# Mutating a nanobody against a Bifidobacterium regulator

The target is a helix-turn-helix transcriptional regulator from Bifidobacterium.

Target sequence: MSEPAMDDLRRLVVDLDRDLAGLRDVVGVRRSVALADGDCDVSVTAIGANLLRLRDPVCTQAQLAQMMRRDGYKWSASTVWAIETGQRNLRLDEAVRVVQHLGYGVDALFELISPVKAGGES

Starting nanobody, numbered sequentially along its chain: QVQLVESGGGLVRPGGSLRLSCAASGSVSNIYSMGWYRQAPGKQRELVARINRDGNIYYADSVKGRFTISRDNAKNAVYLQMNSLKPEDTAVYYCNANVYYRRAEFYWGQGTQVTVSS

All structures and outcomes here are computed predictions, not measurements.

## Across the three CDR loops

Problem: Is S33N in the starting nanobody positive, negative or null for affinity?

Solution: Negative, by prediction. In CDR1, S33 rests against target G103 and hydrogen-bonds to its backbone. The variant has no reliable pose, perhaps because asparagine is too long for so close an approach. The starting design remains the template, meaning the best design so far.

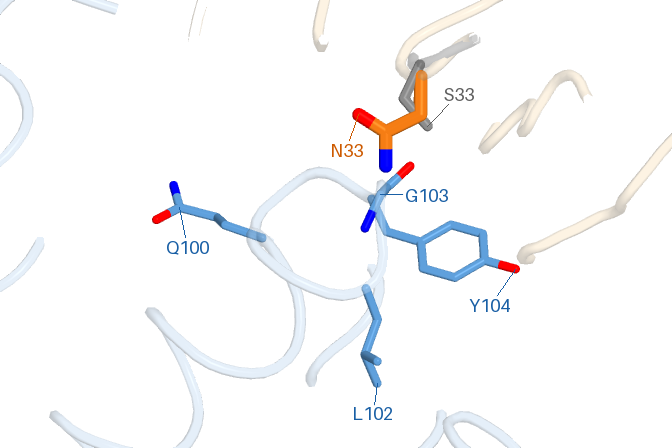
S33N laid onto the template's pose, with the old side chain gray, the new one orange and target Q100, L102, G103 and Y104 blue. In every panel, a dashed line is a polar contact in that particular model; the description keeps to bonds found in a majority of the models.

Problem: What does E105P+F106V do to binding?

Solution: Predicted binding is reduced. In CDR3, E105 only grazes target Y104, while F106 lies against target P57, V58 and Y104. No convincing pose emerges. Valine may cover that hydrophobic patch poorly, or proline may distort the loop.

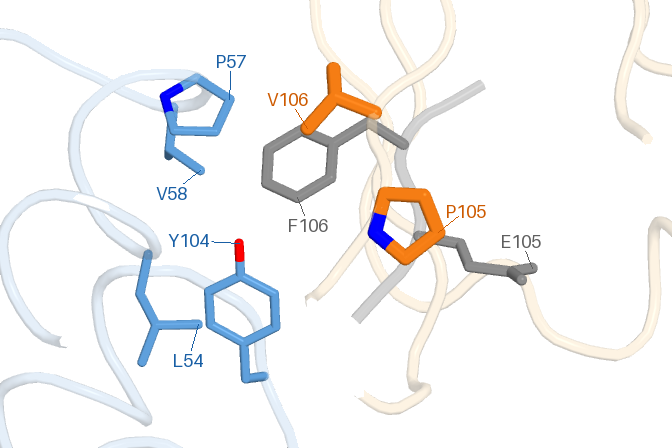
E105P+F106V beside target L54, P57, V58 and Y104.

Problem: Should Y32V+R102K bind worse than the template?

Solution: No, it is expected to bind about the same, so the template stays. Y32 in CDR1 covers target G103, Y104 and G105, and R102 in CDR3 skims target E111. The variant's pose is uncertain, so contacts cannot explain the tie.

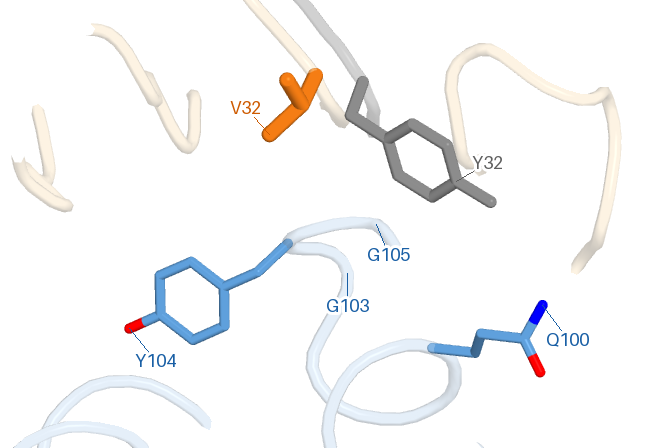
Y32V beside target Q100, G103, Y104 and G105.

Problem: How does Y32F+Y58R rate for affinity?

Solution: Negative, as modelled. Y32 loses its hydroxyl beside the target's G103–G105 loop. In CDR2, a flexible cation replaces Y58, which hydrogen-bonds to target Q63 and leans on target Q63 and M67. The variant cannot be placed reliably, and either mutation could be responsible.

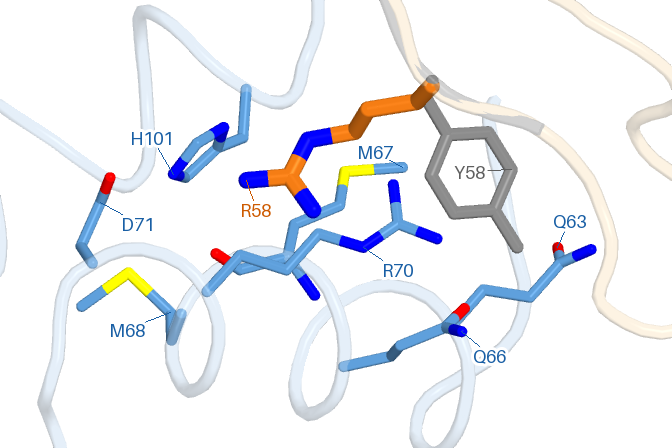
Y58R laid onto the template's pose, near target Q63, Q66, M67 and R70.

Problem: What is the binding consequence of E105R?

Solution: Predicted binding is essentially unaltered, and the mutation is not kept. Glutamate and arginine both merely brush target Y104, suggesting that charge matters little at this CDR3 position.

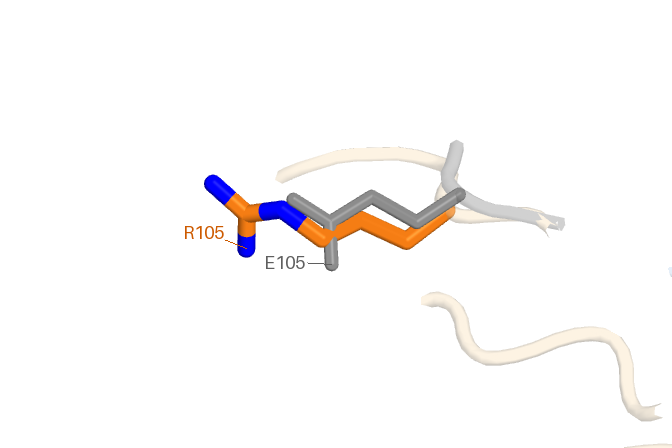
E105R with the old binder laid onto the new pose and no target residue close enough to draw.

Problem: Is Y58K+F106W likely to bind worse than the template?

Solution: No, the prediction is about level, and the template stays. The pose changes, however. Binder residue 58 leaves target Q63 and M67 for target L54, P57 and Y104, forming a salt bridge with target E111. Binder residue 106 shifts from target P57, V58 and Y104 to V58 and C59. The new contacts may offset the lost ones.

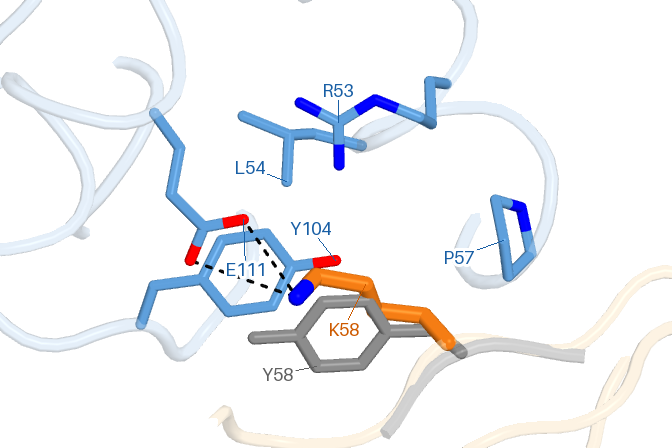
Y58K with the old binder laid onto the new pose, near target L54, P57, Y104 and E111.

## CDR3 and its neighbouring loops

Problem: Is R102G+F106I positive, negative or null for affinity?

Solution: Strongly positive in the prediction, and this variant becomes the template. Binder residue 102 still only grazes target E111, while I106 keeps just target P57 from the patch F106 covers. Binder Y32 gains a hydrogen bond to target D107 but stops resting on target G103. Binder L47 loses its backbone hydrogen bond to target Q63, and binder Y100 comes away from target Y104.

These contacts do not readily explain so large a gain. Glycine's flexibility or isoleucine's smaller bulk may let CDR3 settle better, but neither mutation can be credited alone.

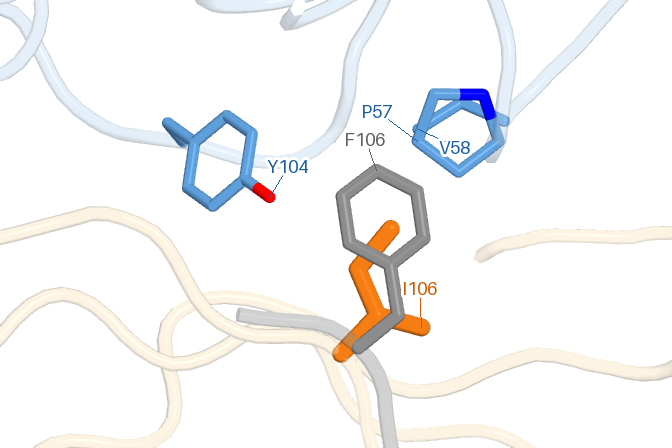
F106I with the old binder laid onto the new pose, near target P57, V58 and Y104.

Problem: How does N52I affect binding?

Solution: Predicted binding falls sharply. N52 in CDR2 hydrogen-bonds to the backbone of target Q100. Isoleucine's side chain cannot do so and hardly reaches target Q100 and H101, apparently offering little in return.

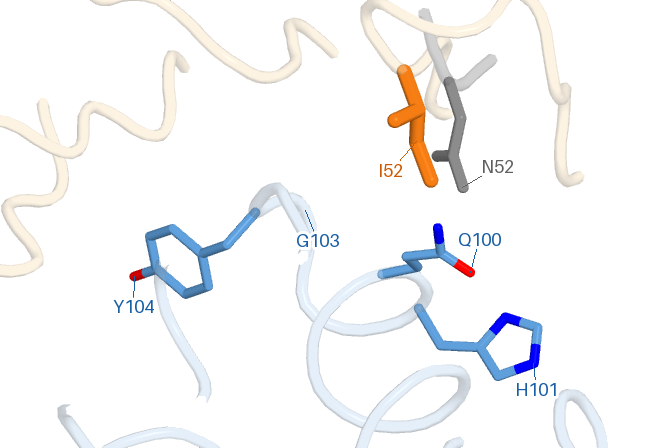
N52I beside target Q100, H101, G103 and Y104.

Problem: Should A104G bind worse than the template?

Solution: Yes, far worse, by prediction. A104 in CDR3 nestles against target Y104 and E111, and its backbone hydrogen-bonds to the latter. The variant finds no dependable pose. Removing the methyl group may both cost packing and loosen that backbone.

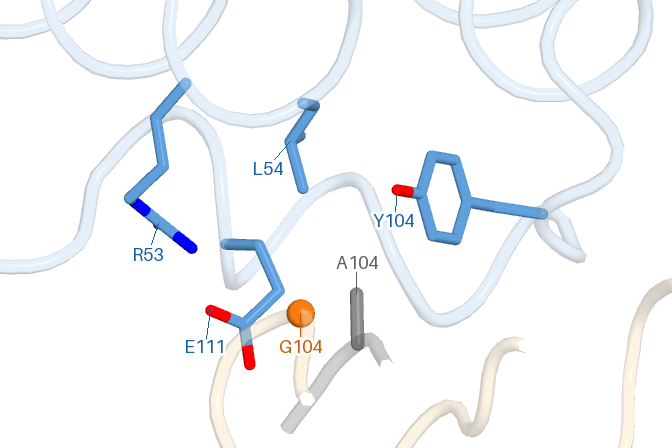
A104G beside target R53, L54, Y104 and E111.

Problem: How does S27A+Y101N rate for affinity?

Solution: Null, as computed, and neither mutation is kept. Position 27 in CDR1 has no lasting target contact either way. Y101 in CDR3 lies against target R31 and makes a backbone hydrogen bond to it. N101 holds neither contact, so both appear dispensable.

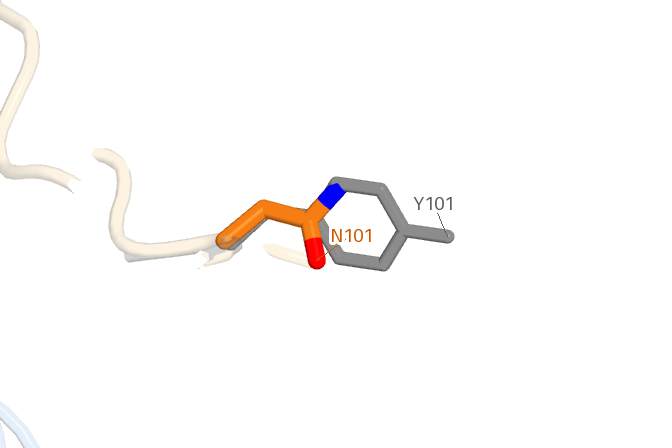
Y101N with the old binder laid onto the new pose and no target residue within drawing range.

Problem: What does S33W+A104V do to binding?

Solution: Modelled binding is greatly reduced. Both original residues are small and sit close to the target, S33 at target G103 and A104 at target Y104 and E111. No trustworthy pose results, possibly because the added bulk crowds one or both sites.

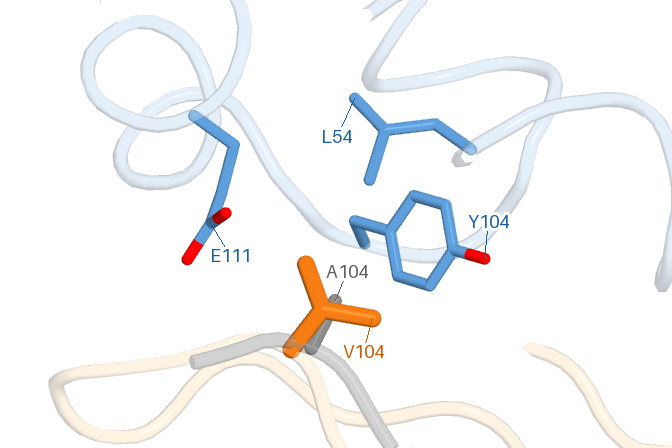
A104V beside target L54, Y104 and E111.

Problem: Would Y32D+S33F be expected to bind worse than the template?

Solution: Yes, it is predicted to be far worse, with no settled pose. Y32 lies on target Y104 and G105 and hydrogen-bonds to target D107, which aspartate could repel. Phenylalanine cannot reproduce the hydrogen bond from S33 to the backbone of target G103. Either change could account for the drop.

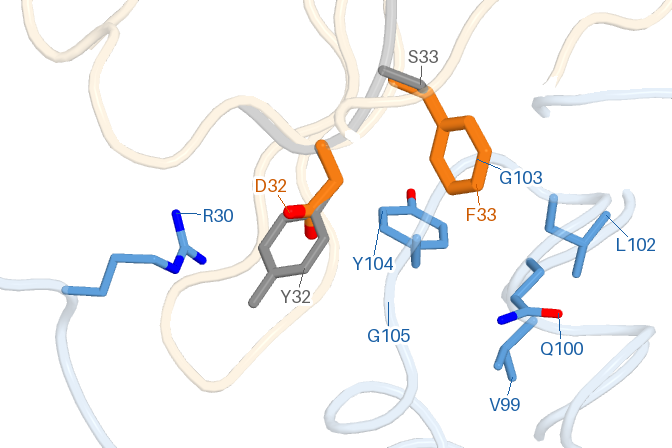
Y32D+S33F laid onto the template's pose, near target Q100, G103, Y104 and G105.

## CDR2, CDR3 and the target's helices

Problem: Is Y58F positive, negative or null for affinity?

Solution: Positive, by prediction, and it joins the template. Before the mutation, Y58 hydrogen-bonds to target Q66 and rests on target M67. F58 gives up that bond but fits against target Q63, Q66 and M67. This helical surface seems to suit the ring better without its hydroxyl.

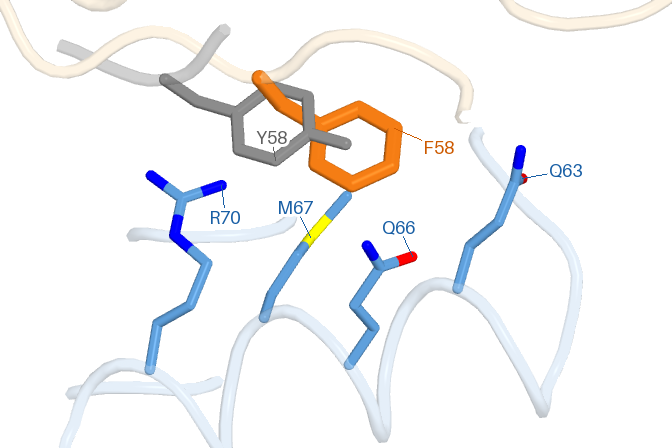
Y58F beside target Q63, Q66, M67 and R70.

Problem: What is the binding consequence of V99A?

Solution: Predicted binding is about the same, so V99 stays. Either residue at this CDR3 position scarcely meets target Y104. Binder Y100 loses its hydrogen bond to the backbone of target D107, at no evident cost.

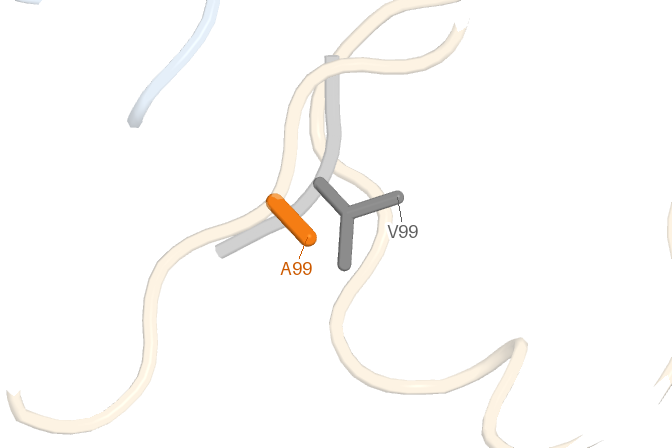
V99A, with no target residue near enough to show.

Problem: Should R103G bind worse than the template?

Solution: Yes, far worse, as modelled. This CDR3 residue only skims target E111 before and after. Binder Y32 gains contact with target G103, while binder F58 loses contact with target Q63. These modest shifts leave the size of the drop unexplained, though another glycine may make the loop too mobile.

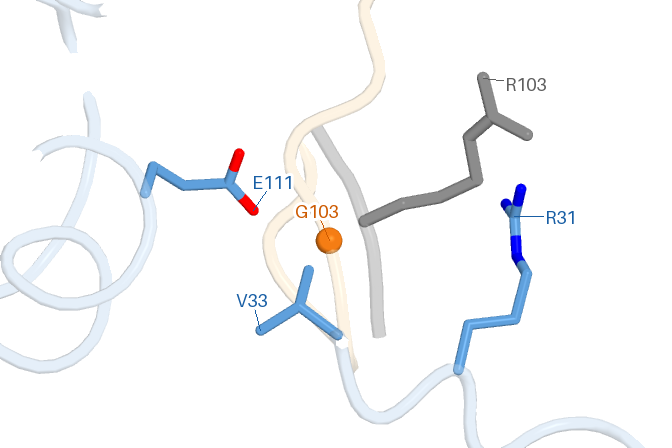
R103G beside target R31, V33 and E111.

Problem: How does N52I rate for affinity now that the template carries F58?

Solution: Strongly negative again in the prediction. Isoleucine removes the amide that bonds to the backbone of target Q100, and this time no reliable pose emerges. The repeat supports a need for that polar contact.

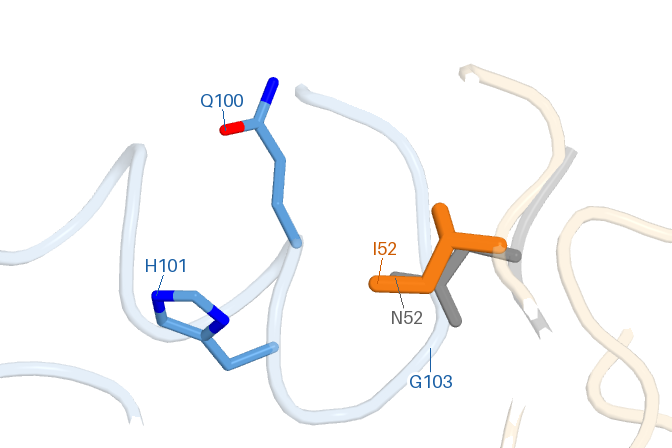
N52I beside target Q100, H101 and G103.

Problem: How does Y100W affect binding?

Solution: Computed binding is much reduced. Like Y100 in CDR3, tryptophan lies against target D107, A108 and E111, but it lacks the hydrogen bond to the D107 backbone. V99A loses that bond without penalty, so the larger ring's fit may matter more.

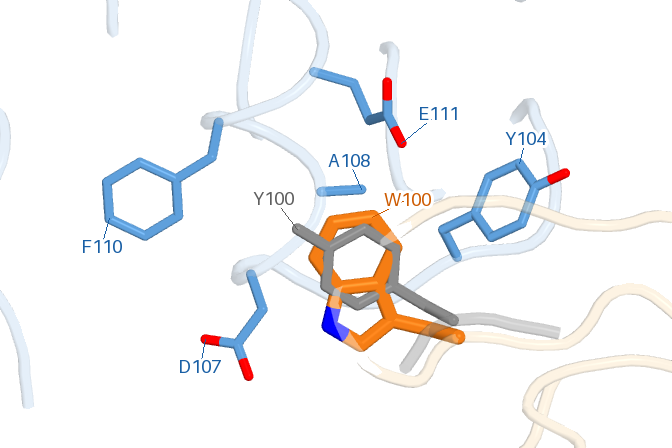
Y100W beside target Y104, D107, A108, F110 and E111.

## The whole interface

The best design carries Y58F+R102G+F106I. It is predicted to bind far better than the start, with moderate confidence in its modelled interface.

Final sequence: QVQLVESGGGLVRPGGSLRLSCAASGSVSNIYSMGWYRQAPGKQRELVARINRDGNIFYADSVKGRFTISRDNAKNAVYLQMNSLKPEDTAVYYCNANVYYGRAEIYWGQGTQVTVSS

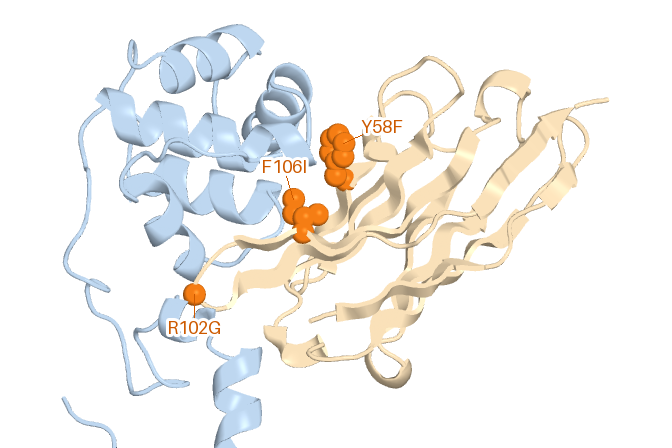
The final complex, with the target pale blue, the binder pale orange and the side chains of Y58F+R102G+F106I as orange spheres.

The predictions favor polar side chains that meet the target's exposed backbone: binder S33, Y37, N52 and N98 bond to target G103, V58, Q100 and L102, respectively, although Y37 and N98 are untested. They also favor phenylalanine at binder position 58 against the target's Q63–M67 helix, and tyrosine at 100 and alanine at 104 around target E111. Binder Y32 reaches target D107, though a variant with valine there ties with the start. Glycine at binder position 102 and isoleucine at 106, the latter on target P57, are supported only as a pair.

In the binder, the predictions argue against isoleucine at 52, tryptophan at 100 and glycine at 103 or 104. Every variant that enlarges S33 or A104 also fares worse, although only S33N isolates such a change. Overall, they favor small residues where the chains come closest and well-fitted rings against the target's helices.